Mutating a minibinder against an ACT domain-containing protein

Target, an ACT domain-containing protein from Acidobacteriota: MVSVFGVDHPGIVAGVSQILADAGCSIIDINQTVVQGKFAMVIIADMTRARESASALKERFRTEGERLGVRIYAQREDLFNAMHRI

Starting binder, 73 residues: SRRRRRRWKNPAMKRKYEELADQAERLAERLRRRGRAEIAESALRYAEEVDEDDEEAALIRALEAPAYLRRLQ

Predicted starting complex, target first:
Amino acid sequence: MVSVFGVDHPGIVAGVSQILADAGCSIIDINQTVVQGKFAMVIIADMTRARESASALKERFRTEGERLGVRIYAQREDLFNAMHRI
Amino acid sequence: SRRRRRRWKNPAMKRKYEELADQAERLAERLRRRGRAEIAESALRYAEEVDEDDEEAALIRALEAPAYLRRLQ
């Protein structure tokens, strides 16, 4: 799961989606909202066929977040584990 | 002191949070009726366990919970 928050501007979705596409990840669900110029988004992605490691993807999202001026949280298991107490 | 209600400095974010929280509750009720109450409550708890002063985290988790609950349906 990938979560994004920051000042809204064009190119945020494109940047995040490109990283997923380059890694071979399919997007299952996208949910987003803009509230008074703040952008929030959650992407559920299937990473079972990912061509890159989880740590490599987290680093790409970290760098992309800096470029876009937004926070990107790239968690494969943490949200799932928290919800299931595993 | 007791767990305090979430404070919102931005009324538009509060309105969106409440809308998303309502969606999550409706999805959780569907899981409860199907005997999956434990997973439903865990997802709702995740969305609510955020510092009351952190509106950003609250909104993000409120957006995350319905997305996850939809996958469980």

The site was a sheet face with a neighbouring loop and helix. Binder helix 3 lay across target F5, N31, A40, V42 and I44, helix 1 met target T33, V35 and Q36, and helix 2 reached target L79 and M83. All structures and binding outcomes here were computed, and none was measured. Each trial mutated the best binder so far, called the reference.

Trial 1 was R45K/L59V/L63H. In helix 3, L63 sat against target N31, A40, M41 and V42, and L59 grazed the sheet; R45 in helix 2 had no lasting contact. The prediction was weaker binding. H63 reached target Q32 and T33, the binder shifted, and its R70 lost a salt bridge to target D29. A polar ring probably suited this largely hydrophobic patch poorly.

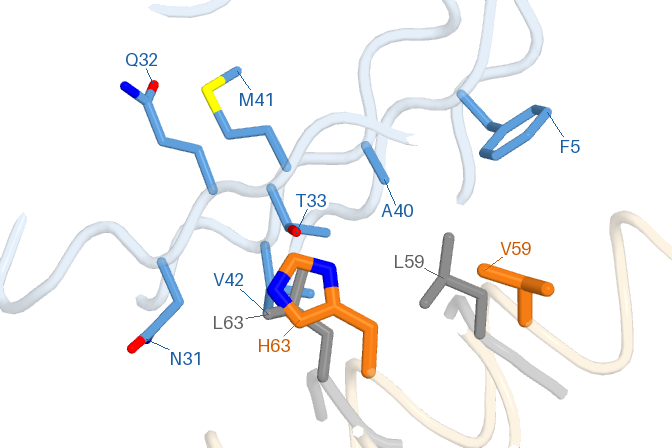
L63H and L59V near target F5, N31, A40 and V42, with old side chains gray, new ones orange and target residues blue. Throughout, dashed lines are the polar contacts of just the one model drawn; the text counts only contacts that most of the models share.

Trial 2, N10S, changed a loop residue that hydrogen-bonded to target Q36. It was annotated as neutral for predicted affinity and was not kept. Serine made the same bond, so either small polar side chain apparently served.

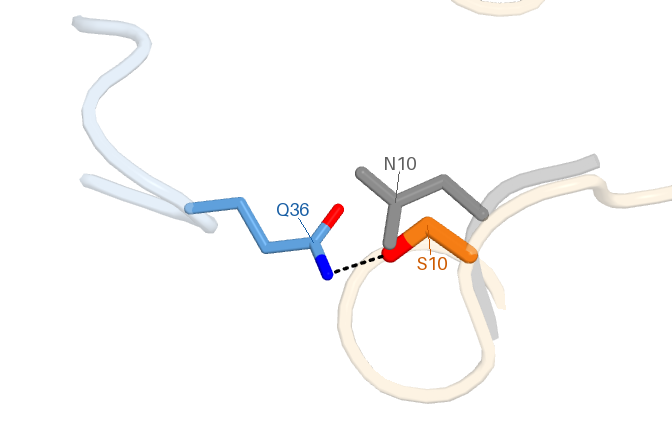
N10S beside target Q36.

Trial 3, M13G/Y68G, removed the side chains joining helix 1 to target V35 and helix 3 to target F80 and M83. When both mutations entered the reference, predicted binding declined sharply. The binder could not be placed reliably. Glycine probably cost both packing surface and helix stability.

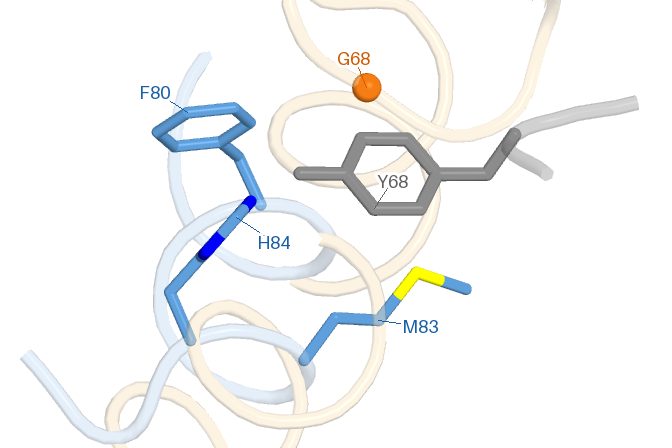
Y68G overlaid on the reference pose, with target F80, M83 and H84.

Trial 4 was S42N/R70K. S42 in helix 2 had no stable partner, while R70 in helix 3 paired with target D29 and hydrogen-bonded to target N31. This was logged as probably a neutral change, and the reference stood. K70 kept only the hydrogen bond, and N42 brushed target F80 and N81. New contacts elsewhere may have offset the lost salt bridge.

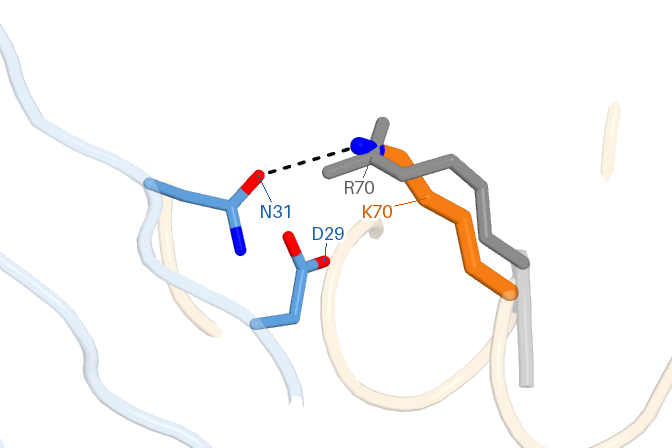
R70K with target D29 and N31.

Trial 5, N10S/M13F, altered the residues touching target Q36 and V35. Compared with the reference, it showed a gain in predicted affinity, and both mutations were carried forward. S10 kept its hydrogen bond, F13 spread across target F5, V35 and K38, and binder E56 switched its salt bridge from target R71 to target K38. Since N10S alone had been neutral, the broader aromatic side chain probably supplied the gain.

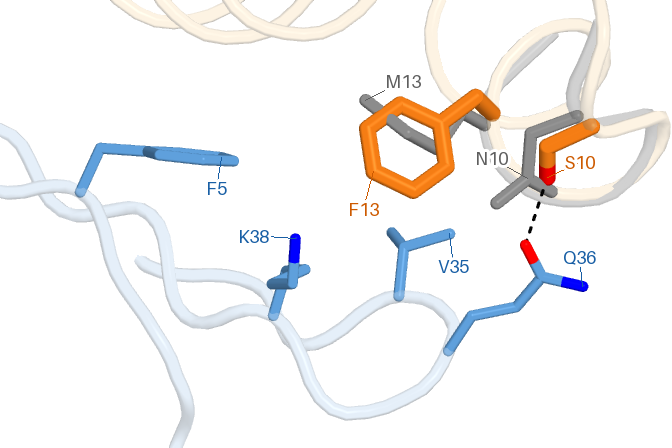
M13F and N10S with target F5, V35, Q36 and K38.

Trial 6, E38D/E64D, shortened two acids. E38 in helix 2 had no regular contact, whereas E64 in helix 3 lay against target M1 and V42 and hydrogen-bonded to target S3. Were the binder to take these on, a large loss of binding would be expected. D64 retained only target V42, suggesting that charge could not substitute for reach.

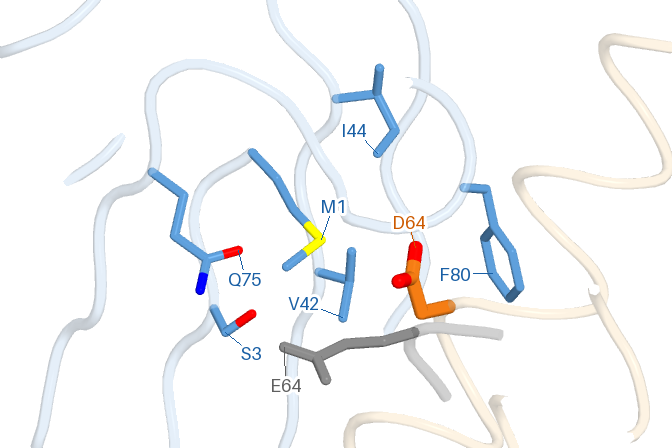
E64D with target M1, S3, V42 and Q75.

Trial 7 was A12N/F13Y/A67H. A12 touched target Q36, F13 covered target F5, V35 and K38, and A67 in helix 3 skimmed target N31 and V42. The estimate was much weaker binding. N12 and Y13 kept their partners, and H67 reached target I44 and E77, but hydrogen bonds to target N31 and N81 disappeared. The bulky histidine may have disturbed its neighbours, though it was not tested alone.

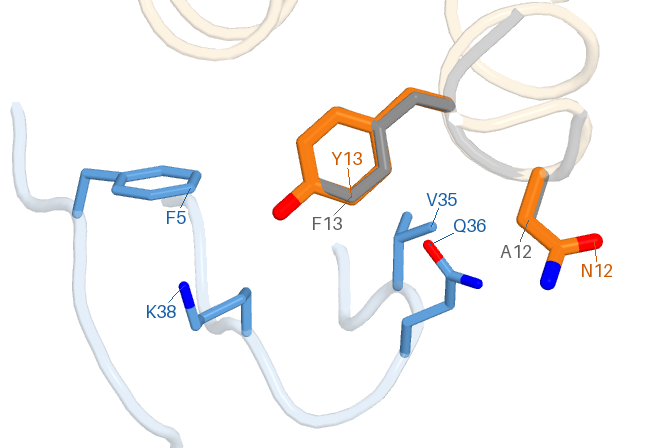
F13Y and A12N with target F5, V35, Q36 and K38.

Trial 8 was Y46A/E56M/Y68M. Y46 in helix 2 rested on target F80 and H84; in helix 3, E56 met target F5 and K38, and Y68 met target F80 and N81. The computed annotation was strongly affinity-reducing. No dependable pose emerged, plausibly because two rings around target F80 and a salt bridge were removed together.

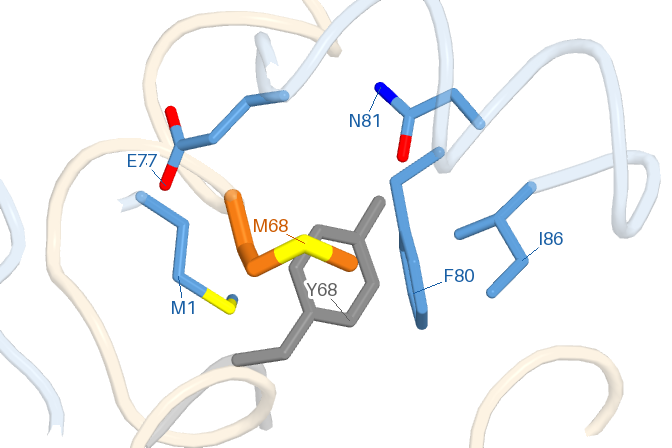
Y68M overlaid on the reference pose, with target E77, F80 and N81.

Trial 9 was E38R/A67T/R71Y. E38 was free, A67 only skimmed the sheet, and binder R71, late in helix 3, touched target I44 and paired with target E77. With these introduced, modelled binding improved, and the variant became the reference. T67 hydrogen-bonded to target N31 and fitted against target V42 and I44, while Y71 covered target I28, I44 and E77. R38 sat near the like-charged target R85. The added packing probably outweighed any repulsion, but no mutation was isolated.

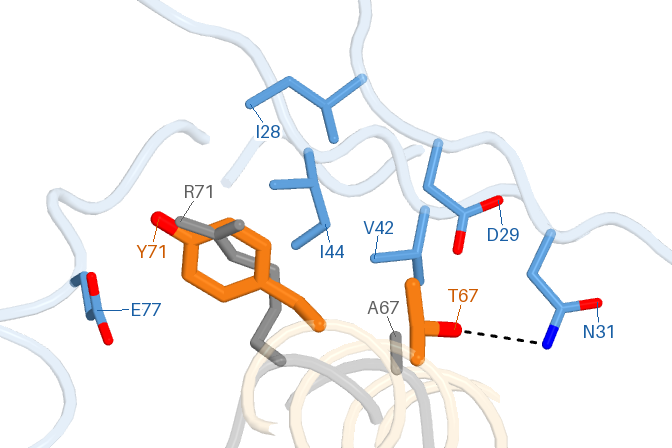
R71Y and A67T with target I28, N31, V42, I44 and E77.

Trial 10 was S42D/D54P. S42 grazed target H84, and loop residue D54 had no persistent contact. It went down as probably a worse binder. Neither new residue engaged the target, and binder E64 lost a hydrogen bond to target Y73. Proline may have strained the loop leading into helix 3.

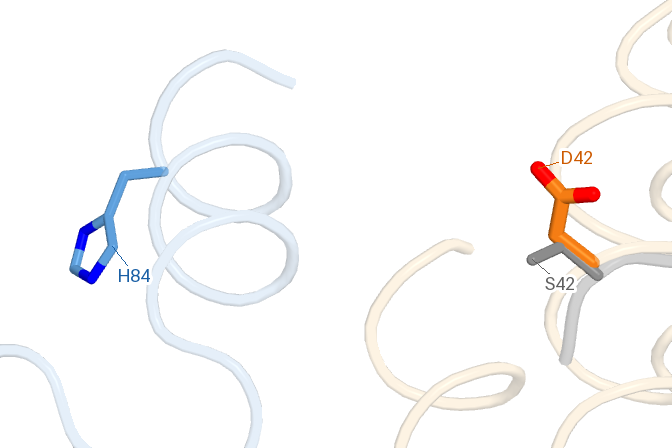
S42D beside target H84.

Trial 11 was S42D/A57E/R70K. S42 lay at the rim by target H84, A57 in helix 3 had no partner, and R70 paired with target D29. Relative to the reference, predicted affinity was about unchanged, and nothing was kept. K70 preserved the salt bridge, D42 brushed target F80, and E57 brushed target R71 and Y73. Such light contacts probably mattered little.

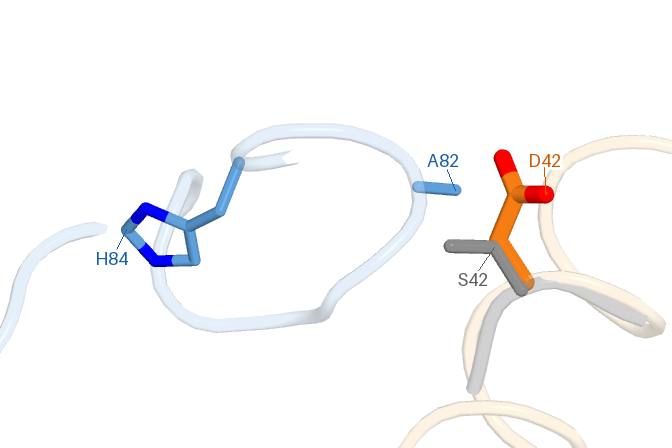
S42D with target A82 and H84.

Trial 12 tested A57E alone, at a position without lasting target contact. Taking it on would be expected to cost much of the binding. E57 found no partner, the binder moved, and hydrogen bonds to target Y73 and N81 were lost. The contacts did not explain why the same mutation had been tolerated in trial 11.

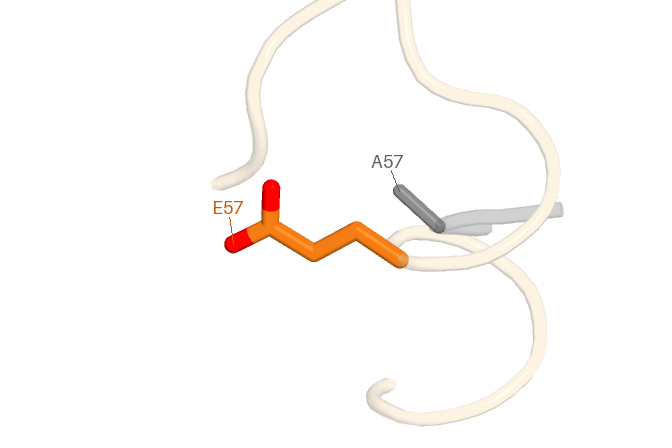
A57E, with no target residue near enough to draw.

Trial 13 was S10L/I39H. S10 hydrogen-bonded to target Q36, and I39 in helix 2 just reached target N81. Binding was predicted to weaken greatly, and the complex had no trustworthy arrangement. Leucine's inability to form a side-chain hydrogen bond may have contributed, but its effect could not be separated from that of I39H.

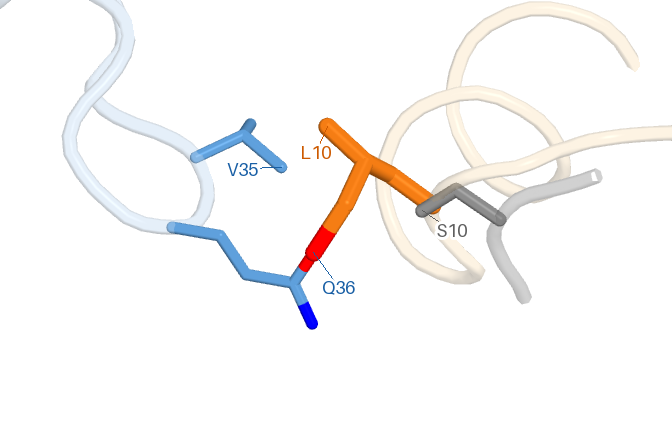
S10L with target V35 and Q36.

Trial 14 was F13L/I39M/R70F. F13 covered target F5, V35 and K38, I39 grazed target N81, and R70 paired with target D29. The set was annotated as greatly reducing predicted affinity. L13 held only target V35, and F70 hardly met the aspartate. Losing a ring at one position and a charge at another probably outweighed M39's new contacts with target M83 and H84.

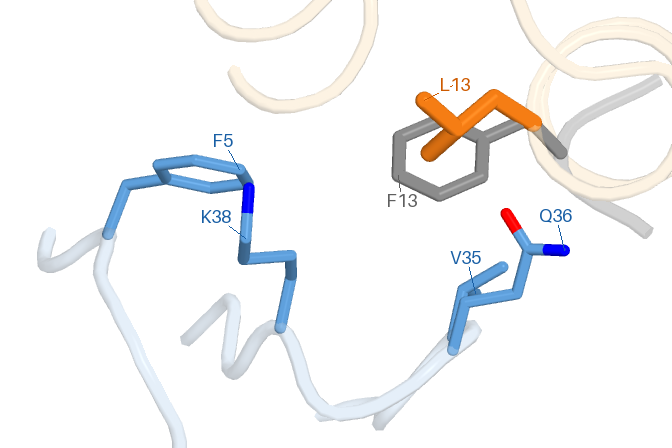
F13L with target F5, V35, Q36 and K38.

Trial 15, L20F/A57E, changed residues in helices 1 and 3 that had no consistent target contact. Once they were introduced, computed binding fell steeply, with no reliable placement of the binder. A57E alone had done similar harm, so the role of L20F remained unclear.

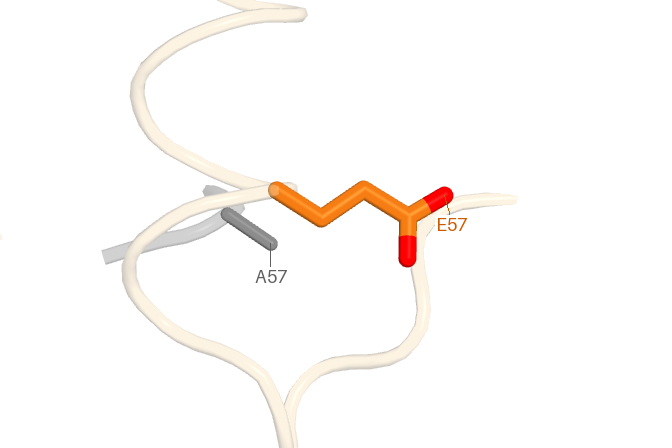
A57E, with no target residue within drawing range.

Trial 16 was K16I/R70K/Y71E. K16 in helix 1 lay along target T33 and V35, R70 paired with target D29, and Y71 covered target I28, I44 and E77. The entry read probably a far worse binder, and no convincing pose was found. R70K had appeared in two neutral variants, which pointed toward the other mutations. E71 would have removed a ring and put negative charge near target E77.

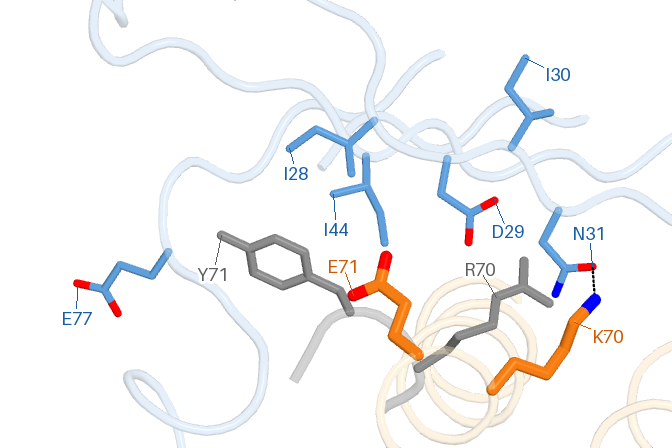
Y71E and R70K with target I28, D29, I44 and E77.

Trial 17, R26A, trimmed a helix 1 residue with no stable target partner. Against the reference, modelled affinity was essentially unchanged, and the mutation was not retained. Alanine was equally unengaged, consistent with a position outside the interface.

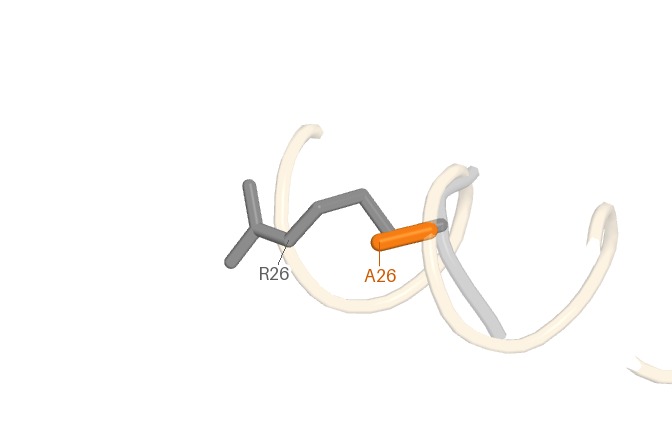
R26A, with no target residue close enough to show.

Trial 18 was S10E/L59I/L63A. S10 bonded to target Q36, L59 leaned on target V35, and L63 covered target N31, A40, M41 and V42. Were these adopted, the predicted result would be a severe loss of binding. All three new residues made only glancing contact, the pose shifted, and binder F13 left target F5 and K38. Alanine was probably too small to fill the central patch.

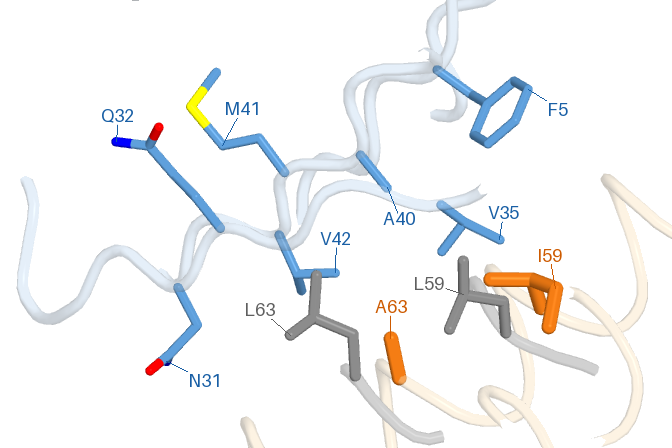
L63A and L59I with target N31, V35, A40, M41 and V42.

Trial 19, P66M, replaced a helix 3 proline that had no sustained target contact. The prediction was stronger binding, and the mutation was kept. M66 only grazed target N31, while binder R70 regained its hydrogen bond to that residue and binder Y68 lost its bond to target N81. Because proline interrupts helical backbone hydrogen bonding, the gain may have come from a more regular helix.

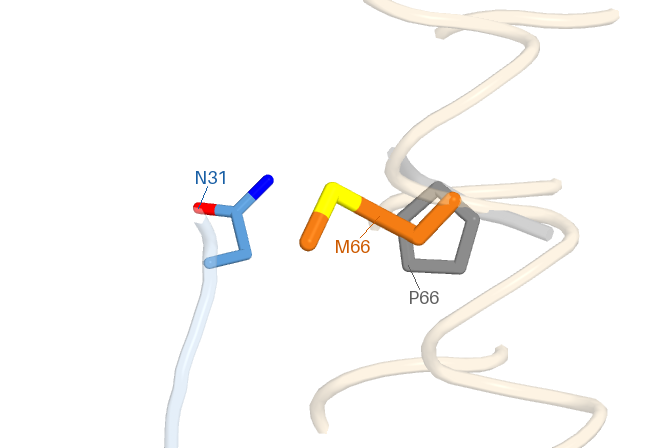
P66M beside target N31.

The best design carried N10S/M13F/E38R/P66M/A67T/R71Y. Its interface was modelled with confidence, and it was predicted to bind far better than the start.

Final binder: SRRRRRRWKSPAFKRKYEELADQAERLAERLRRRGRARIAESALRYAEEVDEDDEEAALIRALEAMTYLRYLQ

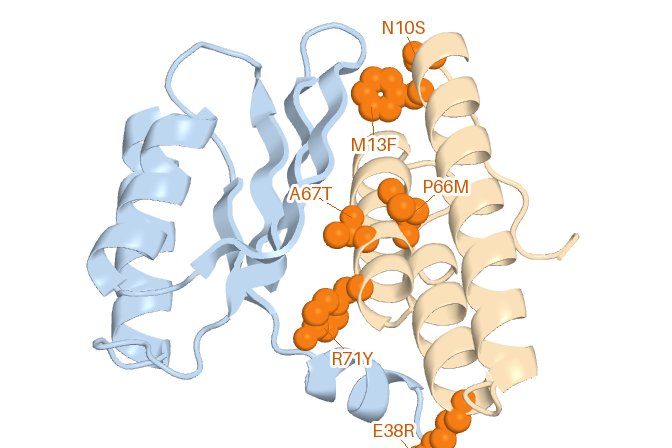
The final complex, with the target pale blue, the binder pale orange and side chains that differ from the start as orange spheres.

The predictions favored an interface carried by binder helix 3: leucine at 63 over target A40, M41 and V42, a full-length glutamate at 64 reaching target S3, Y73 and Q75, and a positive charge at 70 facing target D29. Methionine was preferred to proline at 66. Binder T67 and Y71 covered target I44, although they were introduced only as part of a group.

Around that helix, the predictions favored phenylalanine at binder position 13 against target V35 and K38, a small hydrogen-bonding residue at 10 for target Q36, an acid at 56 for target K38, and tyrosines at 46 and 68 around target F80. Mostly on the evidence of combined mutations, they disfavored shrinking these packing residues, histidine at 63 or 67, and an acid at 71. Glutamate at 57 was also a risk, even though the alanine it replaced made no lasting contact with the target.